Target, a GNAT-family acetyltransferase from Neisseria: MTNAVQHFPETRTFILSVGREQAGHLNYEISDGIWNITHTVVDPAFRGQGLAKVLVEAAIEEAKKHQVGLTASCDYAAAVLAKRKA

Starting nanobody (VHH): DVQLVESGGGLVQPGGSLRLSCAASGRTSSIIFMGWFRQAPGKEREFIGAINVKIGIIYYALSEKGRFTISRDNSKNTLYLQMNSLRPEDTAVYYCAAEALPDSYSDSDRYWGQGTLVTVSS

Predicted structure:
């Protein structure tokens, strides 16, 4: 089983795919050059496999690559970000 | 492969409305996003908005001011762009685009239609 995360800057979205199916997505907004994660969603059929964390971690790595700040108003993503600082 | 054909362009007066259509055919089950771009003479191509075809969420460019509405007929693989309160600066070639998963699952592919010209002029 292969999963992948792709970033679509025009829609401010990360898409998680499992095989040829969209399994989840992450949305963010941009304010003052800072990315704020607003939604982290995994399709019910794919839950229980740690895929929401994969989405958030992909957003973290992309923000780091572009040297932009990353915050979250989404509860799940906020928890992931807080753990990484601890 | 995915083929996209736009229609509905033409000449319209300022303040008028126009609805563009984009019919998708071919390997349409692999499409992730369908969307609209435009390119005015001498300018770079500008994103207008897109829909995630699986979940139906619609995304508009941050610059979009609410005059354009995207919708999709899932049963026909047809994307629409409703344009209201048109102005001369909306004159451009409007392109339909699709992002699709490649056969290898390693990268997405973007496909473009041929474009449809919209001219807003008295």
């Amino acid at each position: 089983m292969t999963n992948a995360v792709q970033h679509f800057p025009e829609t401010r979205t990360f898409i998680l795919s499992v095989g040829r199916e969209q399994a989840g997505h992450l949305n963010y907004e941009i304010s003052d050059g800072i990315w704020n994660i607003t939604h982290t969603v995994v399709d019910p059929a794919f839950r229980g496999q740690g895929l929401a964390k994969v989405l958030v971690e992909a957003a973290i790595e992309e923000a780091k690559k572009h040297q932009v700040g990353l915050t979250a108003s989404c509860d799940y993503a906020a928890a992931v970000l807080a753990k990484r600082k601890a | 492969d995915v083929q996209l054909v736009e229609s509905g362009g033409g000449l319209v007066q300022p303040g008028g409305s126009l609805r563009l259509s984009c019919a998708a055919s071919g390997r349409t089950s692999s499409i992730i996003f369908m969307g609209w771009f435009r390119q005015a003479p001498g300018k770079e191509r500008e994103f207008i908005g897109a829909i995630n075809v699986k979940i139906g969420i619609i995304y508009y460019a941050l610059s979009e001011k609410g005059r354009f509405t995207i919708s999709r007929d899932n049963s026909k693989n047809t994307l629409y762009l409703q344009m209201n309160s048109l102005r001369p600066e909306d004159t451009a070639v409007y392109y339909c685009a699709a992002e699709a998963l490649p056969d290898s699952y390693s990268d997405s592919d973007r496909y473009w239609g041929q474009g449809t010209l919209v001219t807003v002029s008295s």

The site lies mostly on the target's strands, including F8, T13, I15, Q22, H25 and N27, along with helical E10 and T11 and the loop residue R20. The binder meets it with all three CDR loops and part of its framework. Numbering is sequential along each chain, and residues belong to the binder unless marked as the target's.

All structures and binding changes here are computed by a model, not measured. Each mutant is compared with its parent sequence, the best design up to that point.

## Mutant 1: I57→N, Y105→G

I57 in CDR2 grazes target H25, and Y105 in CDR3 rests on target G19. The modelled interface improves, and this mutant becomes the parent sequence. N57 only brushes target H25 and N27, and G105 has no lasting contact, so the contacts do not explain the gain.

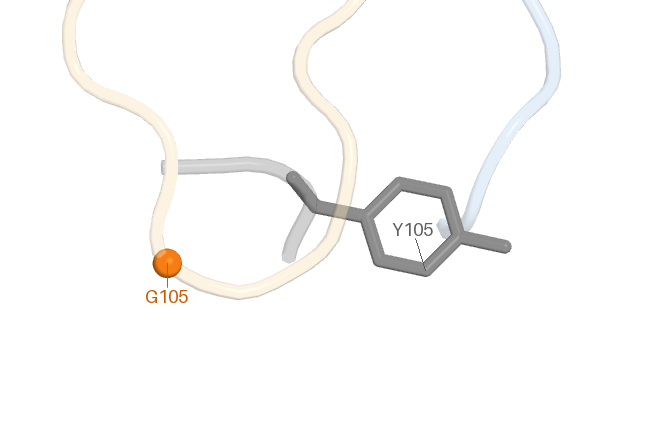
Y105→G, with the old binder laid onto the new pose, the old side chain gray and the new residue orange; target residues, blue in close-ups, are too distant to be drawn. Dashes in these pictures mark polar contacts in a single prediction; a bond that most other predictions lack is treated as absent in the text.

## Mutant 2: I32→Q

I32 in CDR1 lies against target F8 and I15. By the model, the mutant is far less likely to bind, and it is dropped. No reliable binding pose emerges, probably because a polar amide suits this hydrophobic patch poorly.

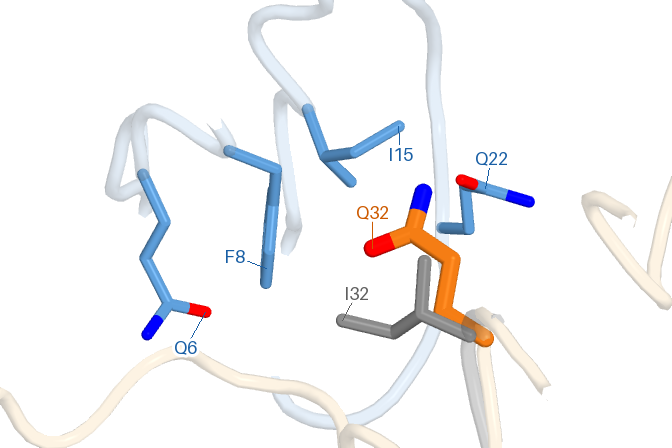
I32→Q laid onto the parent's pose, with target Q6, F8, I15 and Q22.

## Mutant 3: K54→N, I55→N

In CDR2, K54 lies along target Q22, hydrogen-bonds to its backbone and forms a salt bridge with target D43, while I55 leans on target H25. The modelled interface deteriorates sharply, so the parent sequence stays. The model cannot place this binder with confidence. Asparagine offers neither lysine's charge nor isoleucine's nonpolar surface, and either loss could be responsible.

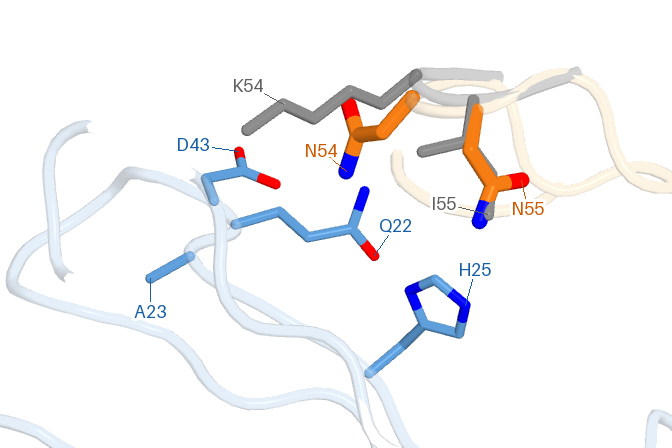
K54→N and I55→N laid onto the parent's pose, with target Q22, A23, H25 and D43.

## Mutant 4: D109→E

D109 in CDR3 has no persistent contact with the target. Lengthening it by one methylene greatly improves the modelled interface, and the substitution is carried forward. E109 has no steady contact either, but D107 now touches target Q6 and S108 makes a backbone hydrogen bond to it. Y59 also replaces F33 against target T13. The benefit seems indirect, perhaps through a repositioned CDR3.

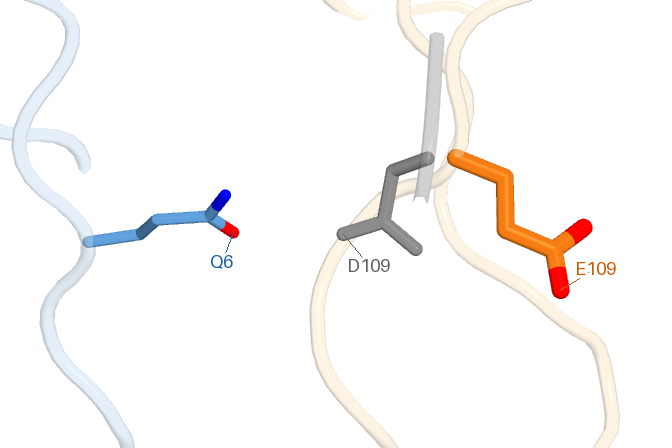
D109→E, with target Q6.

## Mutant 5: N52→L, D103→S, S108→A

N52 in CDR2 hydrogen-bonds to target Q22. In CDR3, D103 grazes target R20, and S108 bonds to target Q6 through both backbone and side chain. The model finds this mutant much less likely to bind, and it is set aside.

L52 now rests on target T13, and S103 still grazes target R20. A108 keeps the backbone bond and meets target F8, while Y60 and L62 lose target R12. Removing two side-chain hydrogen bonds may be the cost, though no substitution can be singled out.

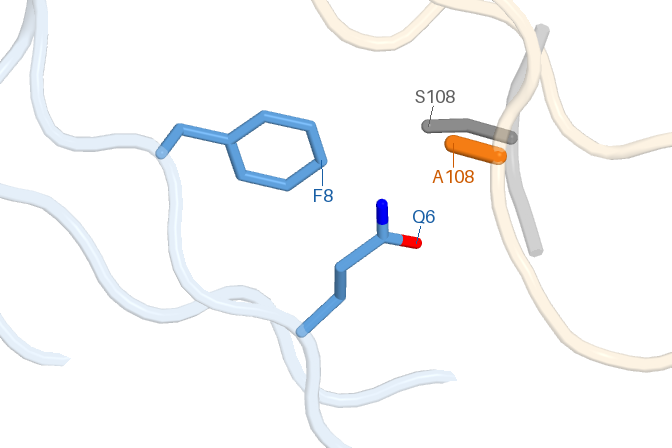
S108→A, with target Q6 and F8.

## Mutant 6: Y59→T, L101→Q, D103→W

Y59 in CDR2 covers target T11 and T13 and hydrogen-bonds to target N27. In CDR3, L101 sits against target R20, which D103 only brushes. The modelled interface deteriorates badly, and none of the three is kept.

Q101 bonds to target S17 and W103 lies on target R20, but T59 retains only target T11. Threonine probably lacks the tyrosine's reach, although the other substitutions may contribute.

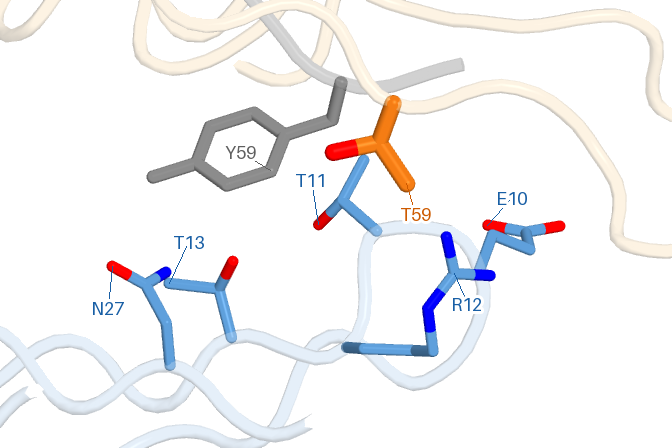
Y59→T, with target E10, T11, R12, T13 and N27.

## Mutant 7: Y59→L, D103→K

Y59 spans target T11, T13 and N27, and D103 is at the edge of target R20. This mutant is far less likely to bind, by the model, and is discarded. L59 touches only target T11, K103 grazes target R20, and S108 loses both bonds to target Q6. The missing phenol and a positive charge near arginine are both plausible causes.

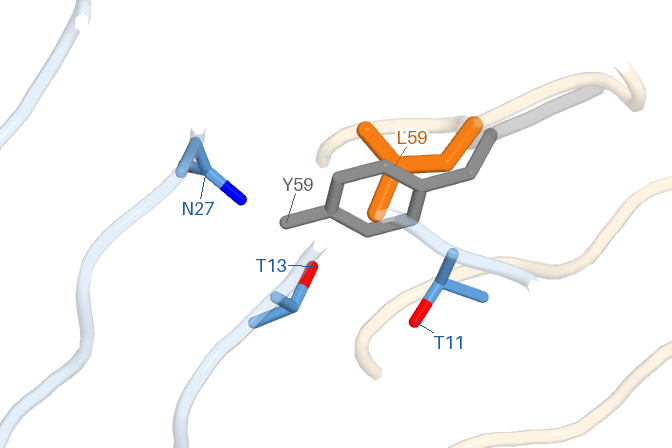
Y59→L, with target T11, T13 and N27.

## Mutant 8: K54→I, Y59→S

K54 holds target Q22 and D43, while Y59 holds target T11, T13 and N27. The modelled interface deteriorates severely, leaving the parent sequence in place. No dependable pose is found, possibly because CDR2 gives up a salt bridge and a broad aromatic contact at once.

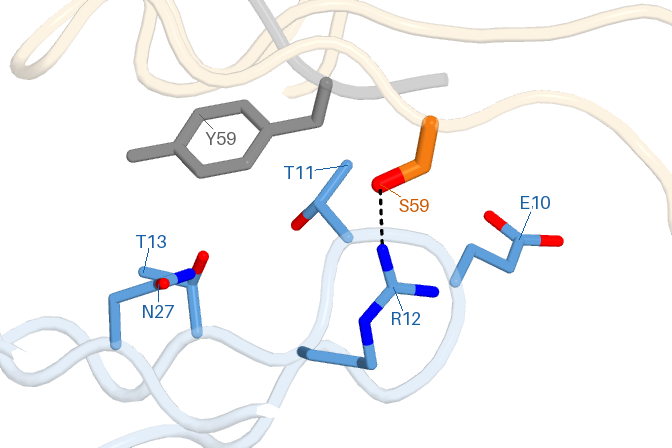
Y59→S, with target E10, T11, R12, T13 and N27.

## Mutant 9: S108→Y

S108 makes two hydrogen bonds to target Q6. With tyrosine there, the design is less likely to bind, by the model, so serine stays. Y108 keeps the backbone bond and presses on target Q6 and F8, but the side-chain bond disappears, as do K54's hydrogen bond and salt bridge. The bulky ring may shift the binder enough to disturb CDR2.

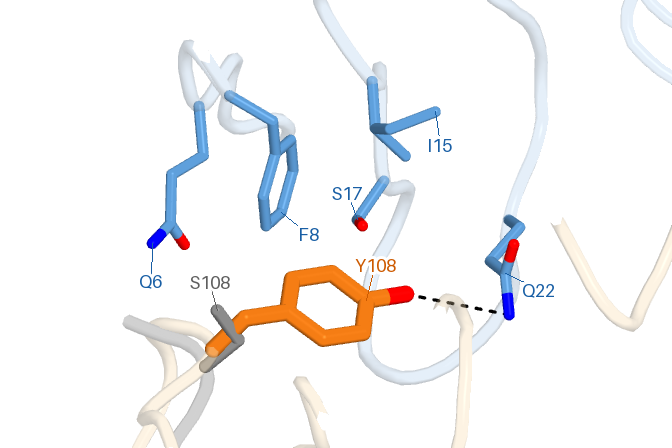
S108→Y, with target Q6, F8, I15, S17 and Q22.

## Mutant 10: P102→T

P102 in CDR3 makes only glancing contact with target R20. The modelled interface improves, and T102 enters the parent sequence. It has no steady contact itself, but G105 gains a backbone hydrogen bond to target S17 and F33 regains target T13, while D107 eases off target Q6. Removing proline's backbone constraint may let the loop settle better.

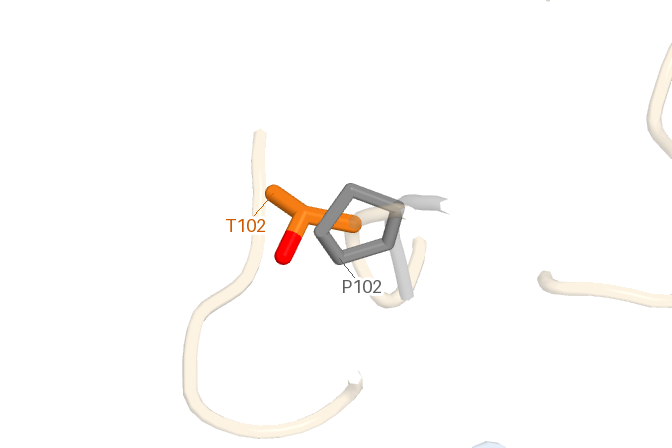
P102→T, with no target residue near enough to be drawn.

## Mutant 11: E99→H

E99 in CDR3 lies against target F8. The modelled interface holds about level, and the parent sequence keeps E99. H99 touches the same ring, suggesting that this contact does not need a negative charge.

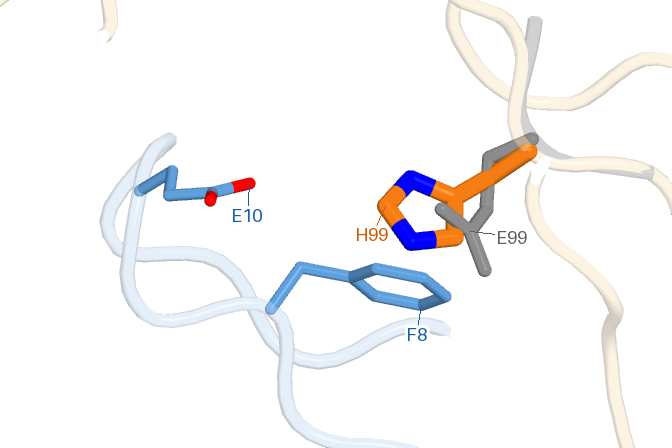
E99→H, with target F8 and E10.

## Mutant 12: K54→Q, I55→T, R110→D

K54 engages target Q22 and D43, I55 touches target H25, and R110 in CDR3 forms a salt bridge with target E10. Binding becomes far less likely in the model, and the mutant is dropped. It has no trustworthy pose. Losing two salt-bridging residues and putting an acid near target E10 could explain this, but the effects cannot be separated.

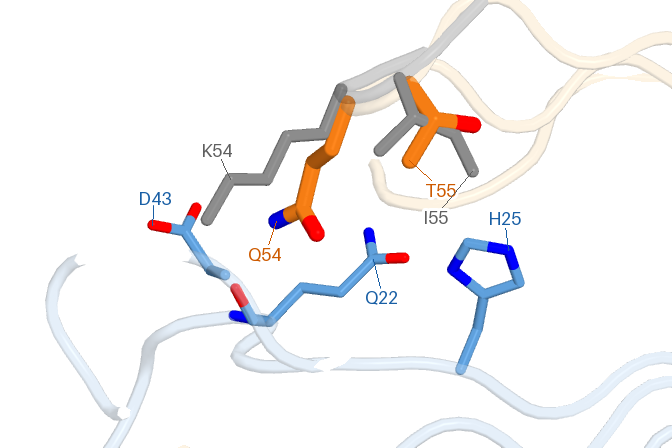
K54→Q and I55→T laid onto the parent's pose, with target Q22, H25 and D43.

## Mutant 13: S108→E

S108 bonds to target Q6 through its backbone and hydroxyl. The modelled interface deteriorates steeply, and serine is retained. The model settles on no clear pose. A longer, charged side chain probably fits poorly beside target Q6 and the nonpolar ring of target F8.

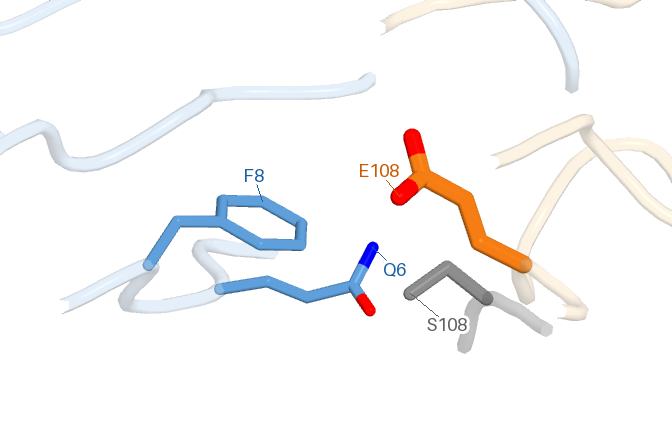
S108→E laid onto the parent's pose, with target Q6 and F8.

## Mutant 14: I55→F, G105→P, D107→E

I55 touches only target H25, G105 makes a backbone bond to target S17, and D107 skims target Q6. The mutant is more likely to bind, by the model, and all three substitutions are carried forward.

F55 spreads over target Q22, G24, H25, V41 and D43. P105 trades the backbone bond for contact with target T2, and E107 still skims target Q6. New hydrogen bonds join S30 to target R20 and N57 to target H25, and I32 reaches target Q22, though S108 loses its backbone bond. The phenyl ring's wider coverage is a plausible contributor, but it is not tested alone.

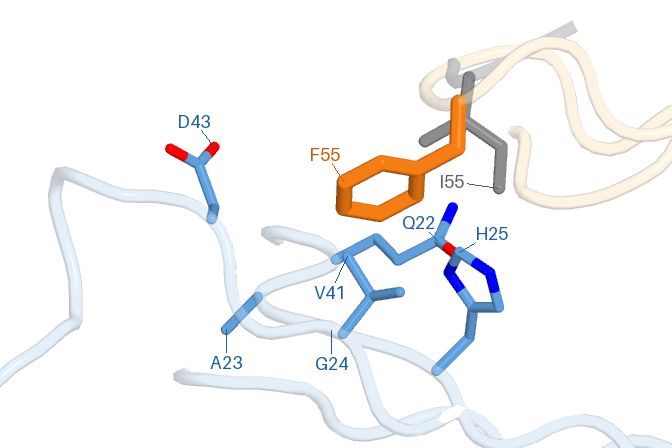
I55→F, with target Q22, A23, G24, H25, V41 and D43.

## Mutant 15: D103→N

In this parent sequence, D103 forms a salt bridge with target R20. The model rates the mutant about as likely to bind, so D103 stays. N103 lies against target R20 and hydrogen-bonds to it, while S30 loses its own bond there. A neutral polar contact can apparently stand in for the charge pair.

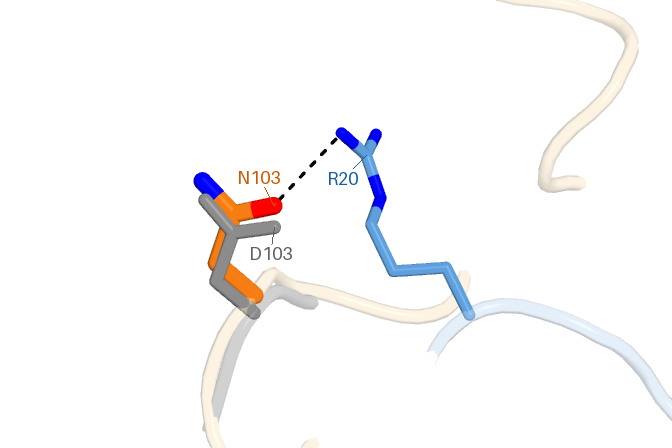
D103→N, with target R20.

## Mutant 16: I32→V

I32 now contacts target F8, I15 and Q22. The modelled interface fares about the same, and the parent sequence stands. V32 keeps only target I15, and S30's bond to target R20 is lost. Set beside the glutamine mutant, this suggests that hydrophobicity matters more here than exact size.

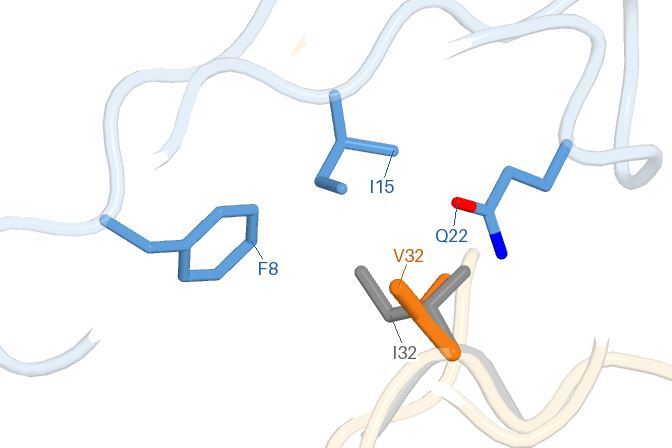
I32→V, with target F8, I15 and Q22.

## The final design and what the target wants

Mutant 14 is the best overall and, by the model, far more likely to bind than the start. It carries I55→F, I57→N, P102→T, Y105→P (by way of glycine), D107→E and D109→E.

Final sequence: DVQLVESGGGLVQPGGSLRLSCAASGRTSSIIFMGWFRQAPGKEREFIGAINVKFGNIYYALSEKGRFTISRDNSKNTLYLQMNSLRPEDTAVYYCAAEALTDSPSESERYWGQGTLVTVSS

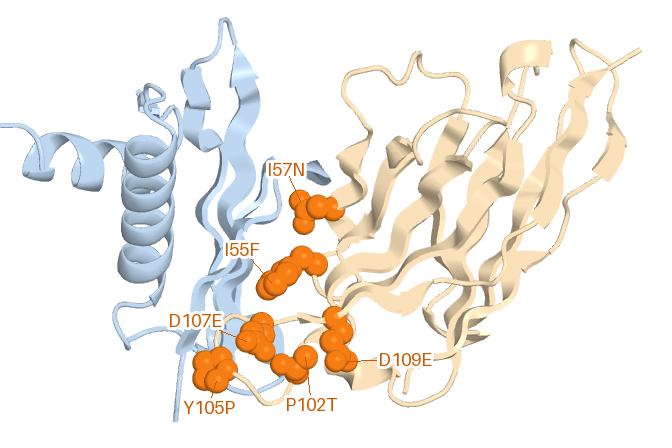
The final complex, with the target pale blue, the binder pale orange and side chains that differ from the start as orange spheres.

The predictions favor nonpolar side chains over target F8 and I15, with isoleucine or valine at binder position 32 beside the unvaried F33. In CDR2 they favor lysine at 54 for target Q22 and D43, phenylalanine at 55 around target H25, and tyrosine at 59 to reach target N27. These CDR2 preferences, like those for N52 at target Q22 and R110 at target E10, rest on combined substitutions. In CDR3 they favor a small hydrogen-bonding serine at 108 for target Q6, supported by E109 and T102, which seem to act through loop shape. Position 99 tolerates histidine, and 103 asparagine.

For predicted binding, avoid a polar amide at 32, a bulky or acidic side chain at 108, and combinations that remove the charge at 54 or the tyrosine at 59.